The target is a MoaD/ThiS family protein from a Thermoprotei archaeon.

Target sequence: MKVNVYFYGVLKKFAGYSHIEVEVEENTSIKKLVRAVIKKINKADFAERFYDRNRDFVKPDIVVLINDKDINLLEGEKTIIKEGNKIVFIPSIHGG

Starting antibody Fv, with heavy chain (HC) and light chain (LC) each numbered sequentially: VH: QVQLQQSGPGLVKPSGTLSLTCAVSGASSNVYYIISWVRQSPGRGLEWIGGIDQKGSTGYSPSLKSRVTMSVDQPKNQFSLHLTSVTAADTAVYYCAREDGLLEYWGQGTLVTVSS VL: DIQLTQSPSSLSVSVGDRVTITCRASQAISRYLAWYQQKPGKAPKLLLYAADKLQSGVPSRFSGSGSGTDFTLTISSLQPEDFATYYCQHTDGRKFFGGGTKVEIK

The predicted pose of the binder on its target:
Amino acid sequence: MKVNVYFYGVLKKFAGYSHIEVEVEENTSIKKLVRAVIKKINKADFAERFYDRNRDFVKPDIVVLINDKDINLLEGEKTIIKEGNKIVFIPSIHGG
Amino acid sequence: QVQLQQSGPGLVKPSGTLSLTCAVSGASSNVYYIISWVRQSPGRGLEWIGGIDQKGSTGYSPSLKSRVTMSVDQPKNQFSLHLTSVTAADTAVYYCAREDGLLEYWGQGTLVTVSS
Amino acid sequence: DIQLTQSPSSLSVSVGDRVTITCRASQAISRYLAWYQQKPGKAPKLLLYAADKLQSGVPSRFSGSGSGTDFTLTISSLQPEDFATYYCQHTDGRKFFGGGTKVEIK
Repeated sequence: MKVNVYFYGVLKKFAGYSHIEVEVEENTSIKKLVRAVIKKINKADFAERFYDRNRDFVKPDIVVLINDKDINLLEGEKTIIKEGNKIVFIPSIHGG
Repeated sequence: QVQLQQSGPGLVKPSGTLSLTCAVSGASSNVYYIISWVRQSPGRGLEWIGGIDQKGSTGYSPSLKSRVTMSVDQPKNQFSLHLTSVTAADTAVYYCAREDGLLEYWGQGTLVTVSS
Repeated sequence: DIQLTQSPSSLSVSVGDRVTITCRASQAISRYLAWYQQKPGKAPKLLLYAADKLQSGVPSRFSGSGSGTDFTLTISSLQPEDFATYYCQHTDGRKFFGGGTKVEIK
């Protein structure tokens, strides 16, 4: 299945794109999509800003939206994504 | 510095609507956060009701979804909880809490009693 | 939905005792677990997050451990201000709480 991934703020510059389309298996979690995004972008400085190795997920300061809804209003990193979903990554912190 | 001030009536009649407000102060206007509502009763312990972000996007507990709504007055940083068709089982202390990854800042709590 | 089972539900202890409280998740939750302290008439207070990280201002006698499904809160030497109820909480997505553990004076 295909999903649309959008990067905001500094993530746009590190990714080299504002938007990508990512193909993943059916019933994929947002956690697995993050791994697929890292592989598709394939840039070390992007991964360094985007990915937290200890969580195996995005950095804590990155807001994750699925169809405009924060995953913390859903099932968190285990939230299942669907065909045609809009996935948005936003670095939300300007300090602390 | 972040403070959550709760307000709303502490007594609601059966079948009525519970309405509470949480005013957030001391936060930067460019910080993204979620306000979660949590209630506590002897029979249920701590129970998450739902949450709302500053844009008004919501997520509700499945067990309460049919009776709960949340809203935000963005200029005032005021977040409201409405729970309809209340019964004695909805008697609890209601808290709002600010989520920035964690439920770190809590309101003072409001005891709401459902009684005639 | 994730269920969190705390044990014991209560314990009677003396000042100076080592206290151990457990929290078991119905499915793996990685390190997405927080611990709260609550005193009567007060809101819960965050003690630990990410299973083992101390919240700012929390005394070092509090510690946490665990990953996956089994988590532990330890108070190395109980102080008079530590008599309270302790809750674990799953922090990823919907907020699920344990049933609580009441720590009371013997």

Every structure and binding effect described here is a computed prediction, not a measurement.

Round 1 makes HC G59R in CDR-H2, where the glycine only grazes the target's Leu73. With G59R in place, the binder is predicted to underperform the parent, which here is the starting design. The variant has no reliable pose, so we can only infer that a long, charged side chain is a poor neighbor for that leucine.

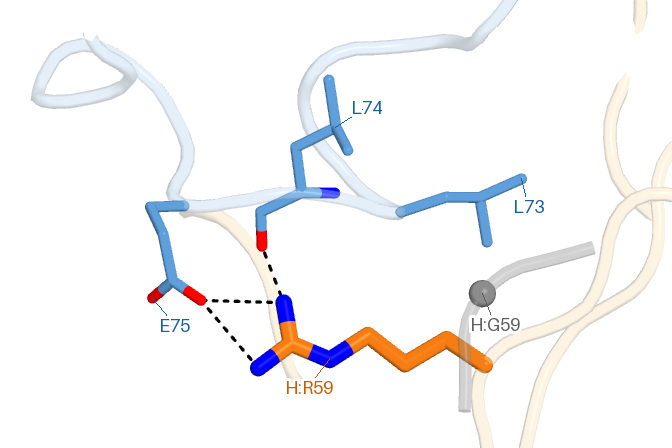
HC G59R beside target Leu73, Leu74 and Glu75, with the old side chain gray, the new one orange and target residues blue. In every panel, a dashed line is a polar contact in that particular model; the text follows the consensus of the predictions, so the two can differ.

Round 2 pairs LC I29Y/Y32W in CDR-L1. Ile29 has no steady target contact, while Tyr32 hydrogen-bonds to the target's Arg55 and Glu77 and lies against the latter. Applied to the parent, the pair disfavors binding in the model. The variant cannot be placed with confidence, and this round alone cannot separate the two enlargements.

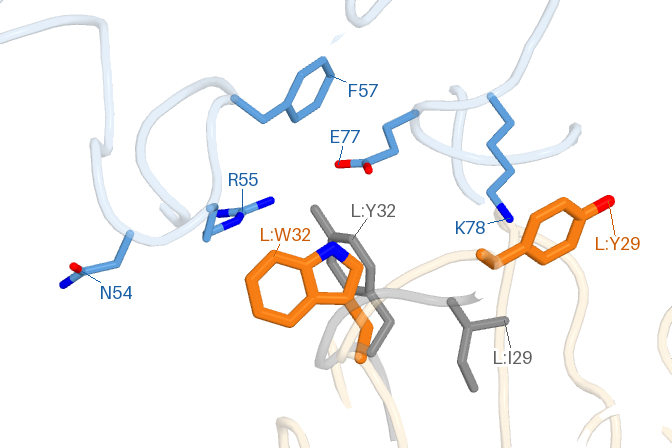
LC I29Y/Y32W laid onto the parent's pose, with target Asn54, Arg55, Phe57, Glu77 and Lys78.

Round 3 takes LC Y32W alone, replacing the same partner of target Arg55 and Glu77. Following Y32W, the binder is expected to hold the target far less tightly. The pose is again uncertain, but this substitution is evidently enough to do harm. Tryptophan is bulkier and lacks the hydroxyl, which probably makes it awkward between two charged side chains.

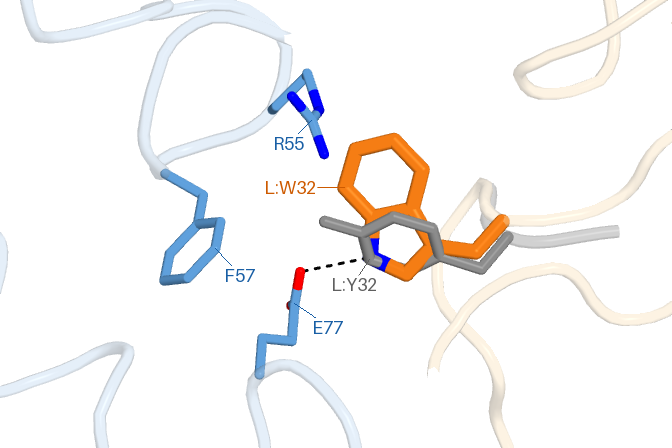
LC Y32W with target Arg55, Phe57 and Glu77.

Round 4 moves to CDR-H1 with HC N30T/Y32N. Asn30 has no steady partner, whereas HC Tyr32 rests on the target's Val63 and Asp70 and hydrogen-bonds to the aspartate. In the predicted standing, the pair falls below the parent. No dependable pose emerges. Losing the ring's nonpolar surface is a plausible cause, though N30T may contribute.

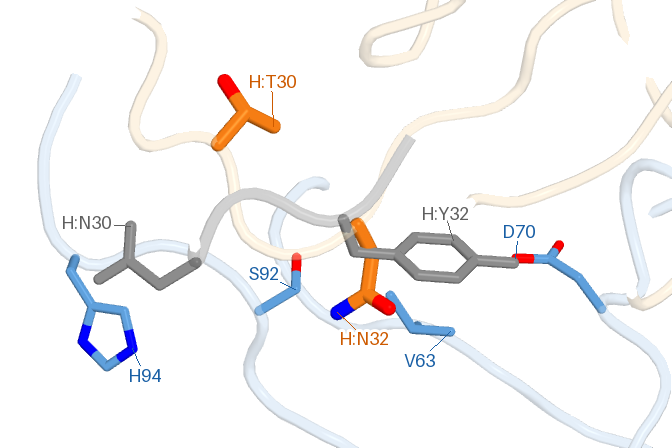
HC N30T/Y32N laid onto the parent's pose, with target Val63, Asp70, Ser92 and His94.

Round 5 tries HC G59Y, again at the glycine bordering target Leu73. The variant's predicted affinity drops sharply. Its placement is unresolved, but a broad, rigid ring may need more room than this spot offers.

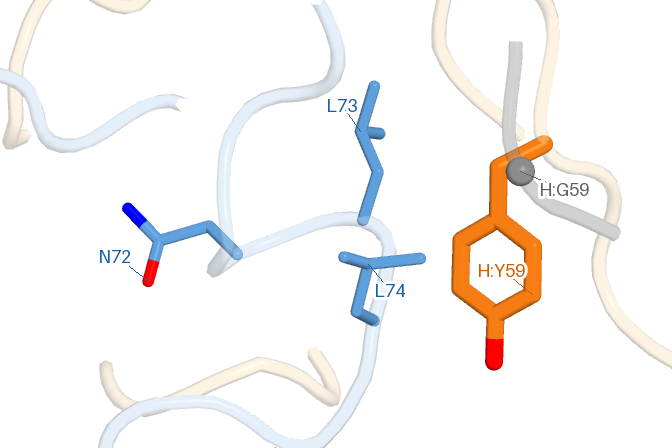
HC G59Y with target Asn72, Leu73 and Leu74.

Round 6 combines HC G59K with LC I29R, replacing the glycine near target Leu73 and an isoleucine with no lasting contact. With both in place, the binder appears in the model to fall far short of the parent. There is no trustworthy pose. Lysine may suit the leucine as poorly as arginine does, or a charge at LC 29 may unsettle its loop.

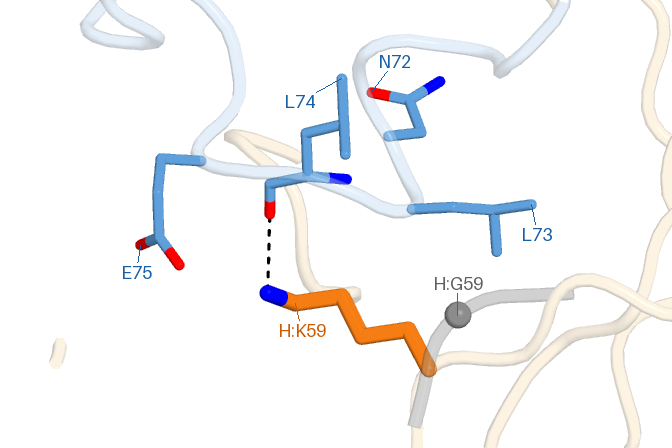
HC G59K with target Asn72, Leu73, Leu74 and Glu75.

Round 7 makes HC Y32S, removing the ring that covers target Val63 and Asp70. Applied to the parent, Y32S is computed to disfavor binding. The pose is unsettled, but as in round 4, a small polar residue seems unable to replace the packing against the valine.

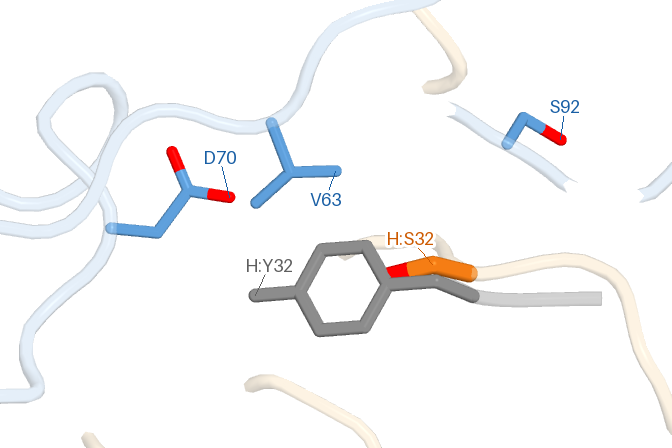
HC Y32S with target Val63, Asp70 and Ser92.

Round 8 joins HC T58I with LC Y32I. Thr58 hydrogen-bonds through its backbone to target Lys69, and LC Tyr32 engages target Arg55 and Glu77. Following these substitutions, the binder is predicted to bind much less tightly. No clear pose results. Isoleucine offers no side-chain hydrogen bond to the arginine or glutamate, a likely cost, although T58I may share the blame.

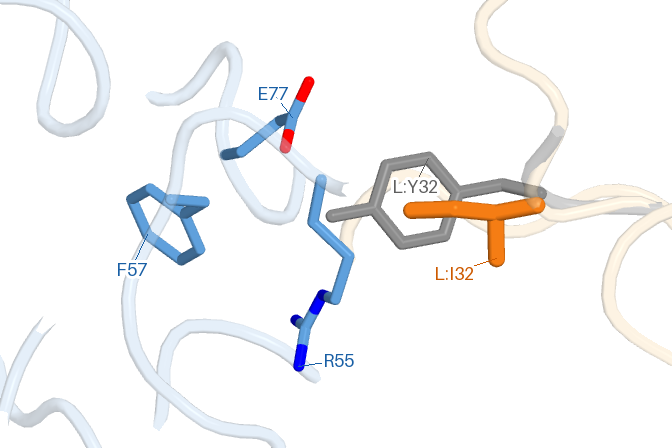
LC Y32I laid onto the parent's pose, with target Arg55, Phe57 and Glu77.

Round 9 tests HC S57D with LC K95G. Ser57 brushes the target's Asp68, Lys69 and Leu73, and Lys95 in CDR-L3 brushes its Asn72. The computed standing is far below the parent's. Without a firm pose, there are two guesses: the new aspartate may be repelled by Asp68, or glycine may loosen CDR-L3.

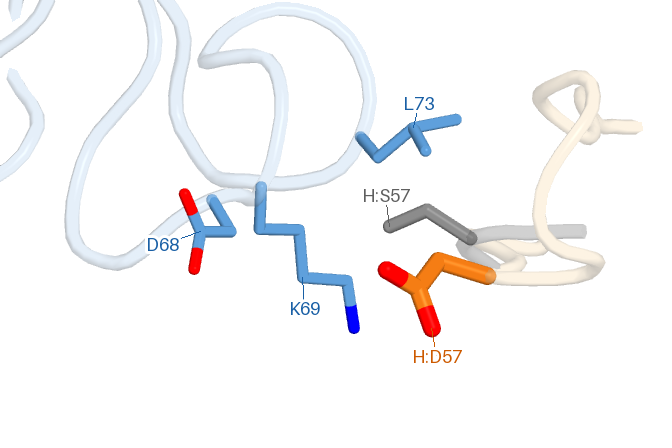
HC S57D with target Asp68, Lys69 and Leu73.

Round 10 reverses a charge in CDR-H3 with HC E99R, where the glutamate only just reaches target Asn72. The variant's predicted affinity rises greatly, and it becomes the parent. Arg99 itself makes no steady target contact. Elsewhere, HC Tyr32 gains packing on target Leu65 while losing its hydrogen bond to Asp70, HC Ser57 settles against Lys69, and HC Leu102 against Pro60. The effect looks indirect: the arginine may reshape the loop, or better complement a surface that carries Asp61 and Asp70.

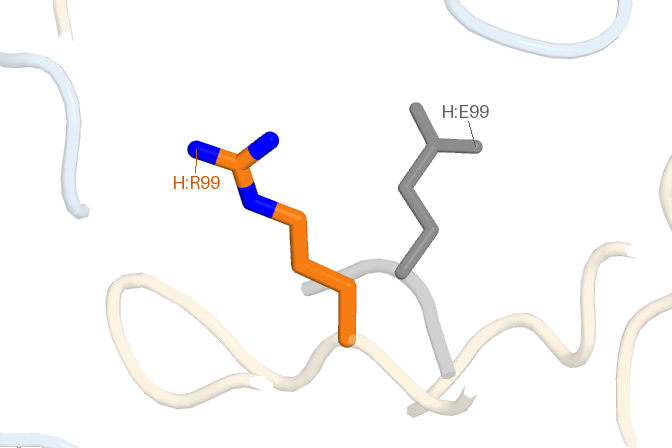
HC E99R, with the old binder laid onto the new pose and no target residue close enough to draw.

Round 11 makes LC G93L in CDR-L3, where the glycine now skims the target's Ile71, Asn72, Leu74, Glu75 and Gly76. With G93L in place, the binder is expected to underperform the parent. Leu93 only grazes Glu75, and HC Leu102 loses its packing on target Asp61. Having no side chain probably lets glycine bring the loop close to this helical stretch.

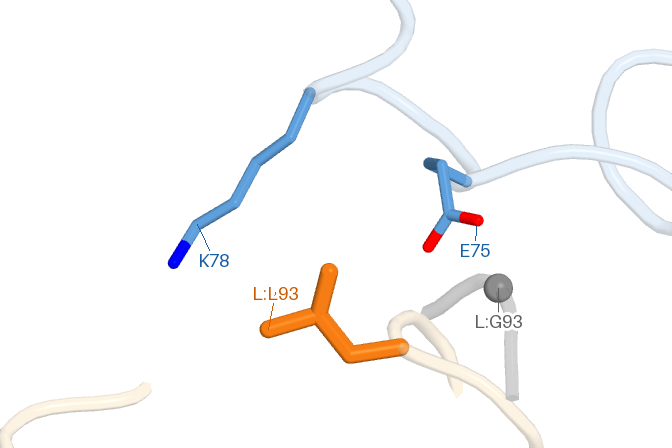
LC G93L, with the old binder laid onto the new pose, near target Glu75 and Lys78.

Round 12 tries LC Y32N. In this parent, the tyrosine lies against target Arg55 and Glu77 and hydrogen-bonds to the glutamate. Applied to the parent, Y32N favors binding in the prediction and is carried forward. Asn32 keeps the bond to Glu77, while LC Lys53 gains packing on target Pro60 and LC Lys95 a hydrogen bond to Asn72. A compact amide may preserve the useful polar contact while letting the light chain sit closer.

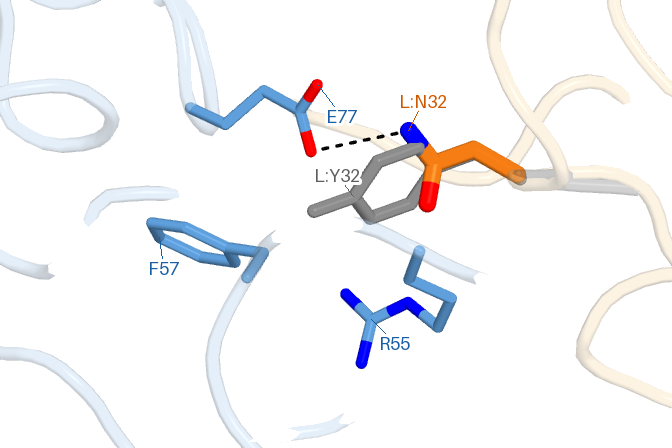
LC Y32N with target Arg55, Phe57 and Glu77.

Round 13 neutralizes a CDR-H3 residue that has no steady target contact, with HC E104Q. Following E104Q, the binder is predicted to bind less tightly. Gln104 also stays clear of the target, yet LC Lys53 leaves target Pro60 and LC Arg94 loses its salt bridge to Glu75. The contacts do not explain these distant losses, but they caution against removing negative charge indiscriminately.

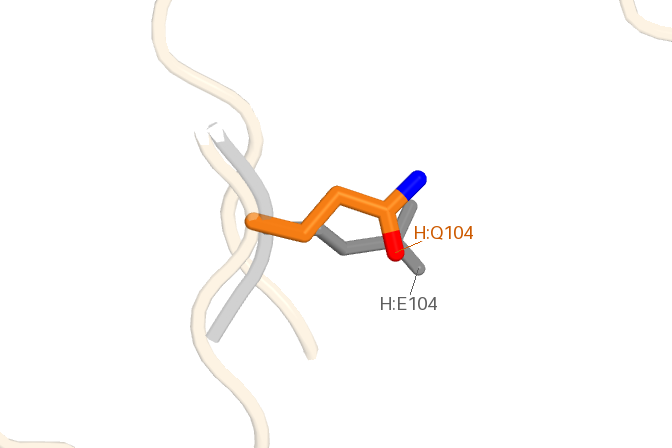
HC E104Q, with no target residue close enough to draw.

Round 14 combines HC L103I with LC N32D. Leu103 rests on target His94, and Asn32 hydrogen-bonds to target Glu77. In the modelled standing, the pair trails the parent. Ile103 loses the histidine contact, and Asp32 forms a salt bridge with Arg55 but puts a negative charge beside Glu77. Either change could be responsible, and a new salt bridge clearly does not guarantee a net gain.

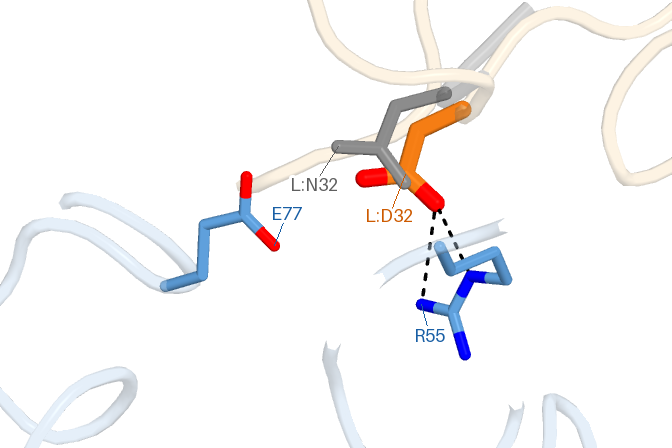
LC N32D with target Arg55 and Glu77.

Round 15 makes HC I34L/G59L. Ile34 lies against target Asp70 and Leu73, and Gly59 is still at the fringe of Leu73. The variant's predicted affinity increases, making it the new parent. Leu34 keeps both contacts and Leu59 now packs against Leu73. HC Ser29 also gains target Ile93, though HC Thr58 loses its backbone bond to Lys69. Leucine may supply nonpolar contact without the charge or ring tried earlier at position 59, but those rounds use a different parent, and neither substitution here is tested alone.

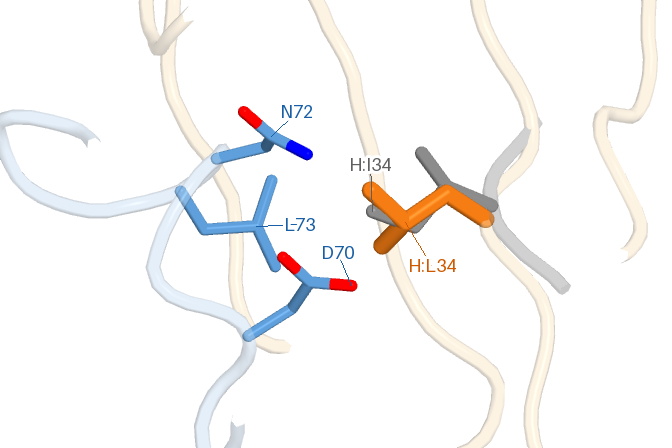
HC I34L with target Asp70, Asn72 and Leu73.

Round 16 tries LC S30N, at a serine that lightly contacts the target's Lys31, Arg55 and Glu77. With S30N in place, the binder is predicted to roughly match the parent, which is retained. Asn30 rests on Arg55 and hydrogen-bonds to its backbone and to Glu77. These bonds may do little more than replace bonds to water.

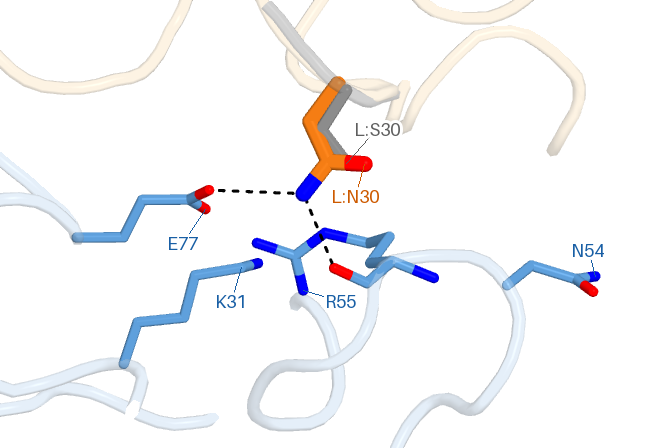
LC S30N with target Lys31, Asn54, Arg55 and Glu77.

Round 17 makes HC Y32L. The tyrosine now covers target Val63, Leu65 and Asp70 and hydrogen-bonds to the backbone of Asp70. Applied to the parent, Y32L is about binding-neutral in the model and is not kept. Leu32 only brushes Leu65 and Ile90, so the contacts do not explain the tie. Nonpolar bulk, which serine and asparagine lack, may matter more than the ring itself, or this later parent may be more forgiving.

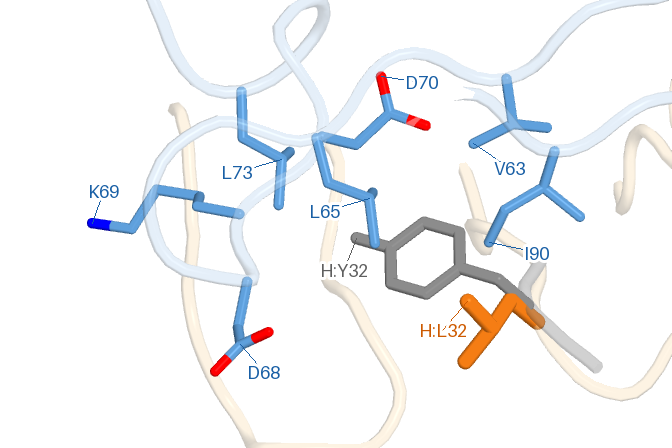
HC Y32L with target Val63, Leu65, Asp68, Lys69, Asp70, Leu73 and Ile90.

Round 18 makes HC G101K in CDR-H3, where the glycine passes close to target Pro60, Asp61 and Ser92. Following G101K, the binder is expected to bind less tightly. Lys101 packs against Pro60, Asp61 and Val63, but HC Leu102 loses Pro60 and HC Ser29 loses Ile93. The added side chain seems to make its contacts at the expense of existing ones.

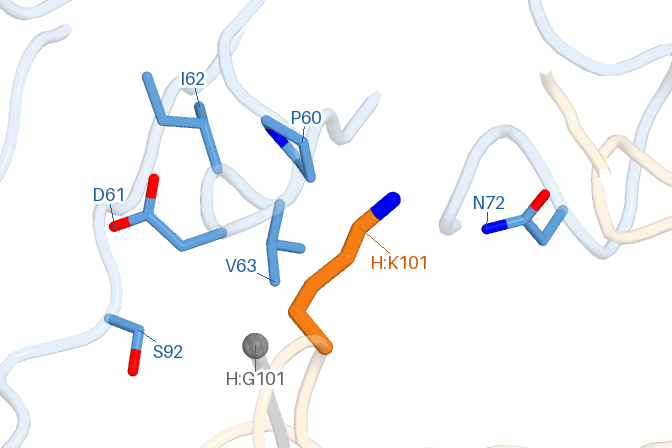
HC G101K with target Pro60, Asp61, Ile62, Val63, Asn72 and Ser92.

The best design overall comes from round 15 and carries HC I34L/G59L/E99R with LC Y32N. It is predicted to bind far better than the starting design, with a confidently modelled interface.

Final sequences: VH: QVQLQQSGPGLVKPSGTLSLTCAVSGASSNVYYLISWVRQSPGRGLEWIGGIDQKGSTLYSPSLKSRVTMSVDQPKNQFSLHLTSVTAADTAVYYCARRDGLLEYWGQGTLVTVSS VL: DIQLTQSPSSLSVSVGDRVTITCRASQAISRNLAWYQQKPGKAPKLLLYAADKLQSGVPSRFSGSGSGTDFTLTISSLQPEDFATYYCQHTDGRKFFGGGTKVEIK

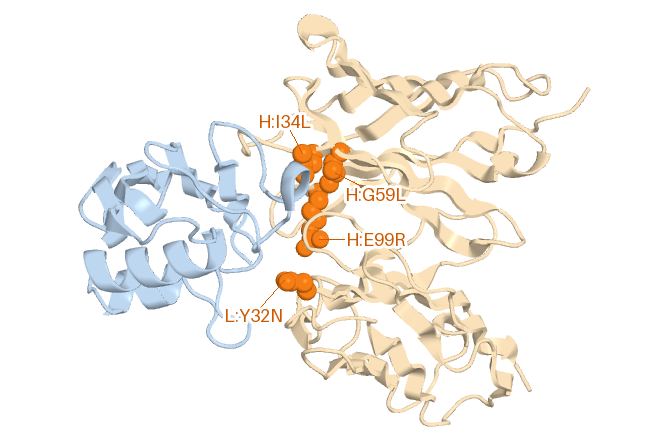
The whole final complex, with the target pale blue, the binder pale orange and side chains that differ from the start as orange spheres.

Against this target, the predictions favor nonpolar packing by the heavy chain. HC Val31 meets target Ile90, and HC 32 covers Val63, Leu65 and Asp70 with tyrosine, though leucine does about as well. Leucines at HC 34 and 59 flank target Leu73, while those at HC 102 and 103 rest on Pro60 and His94. Arginine at HC 99 is strongly favored over glutamate despite having no steady contact.

For the light chain, the predictions favor polar partners. A small, neutral asparagine at LC 32 hydrogen-bonds to both target Arg55 and Glu77 in the final model. LC Arg31 engages Asn54, LC Asp92 bonds to the backbone of Glu77 despite their like charges, and LC Lys53 and Arg94 form salt bridges with Asp52 and Glu75.

The predictions favor keeping HC Glu104 and the glycines at HC 101 and LC 93, where there seems to be little room to spare. They disfavor tryptophan at LC 32, arginine or tyrosine at HC 59, and small polar residues at HC 32. Above all, they favor substitutions that leave the rest of the interface well seated, since a new contact at one residue can cost others elsewhere.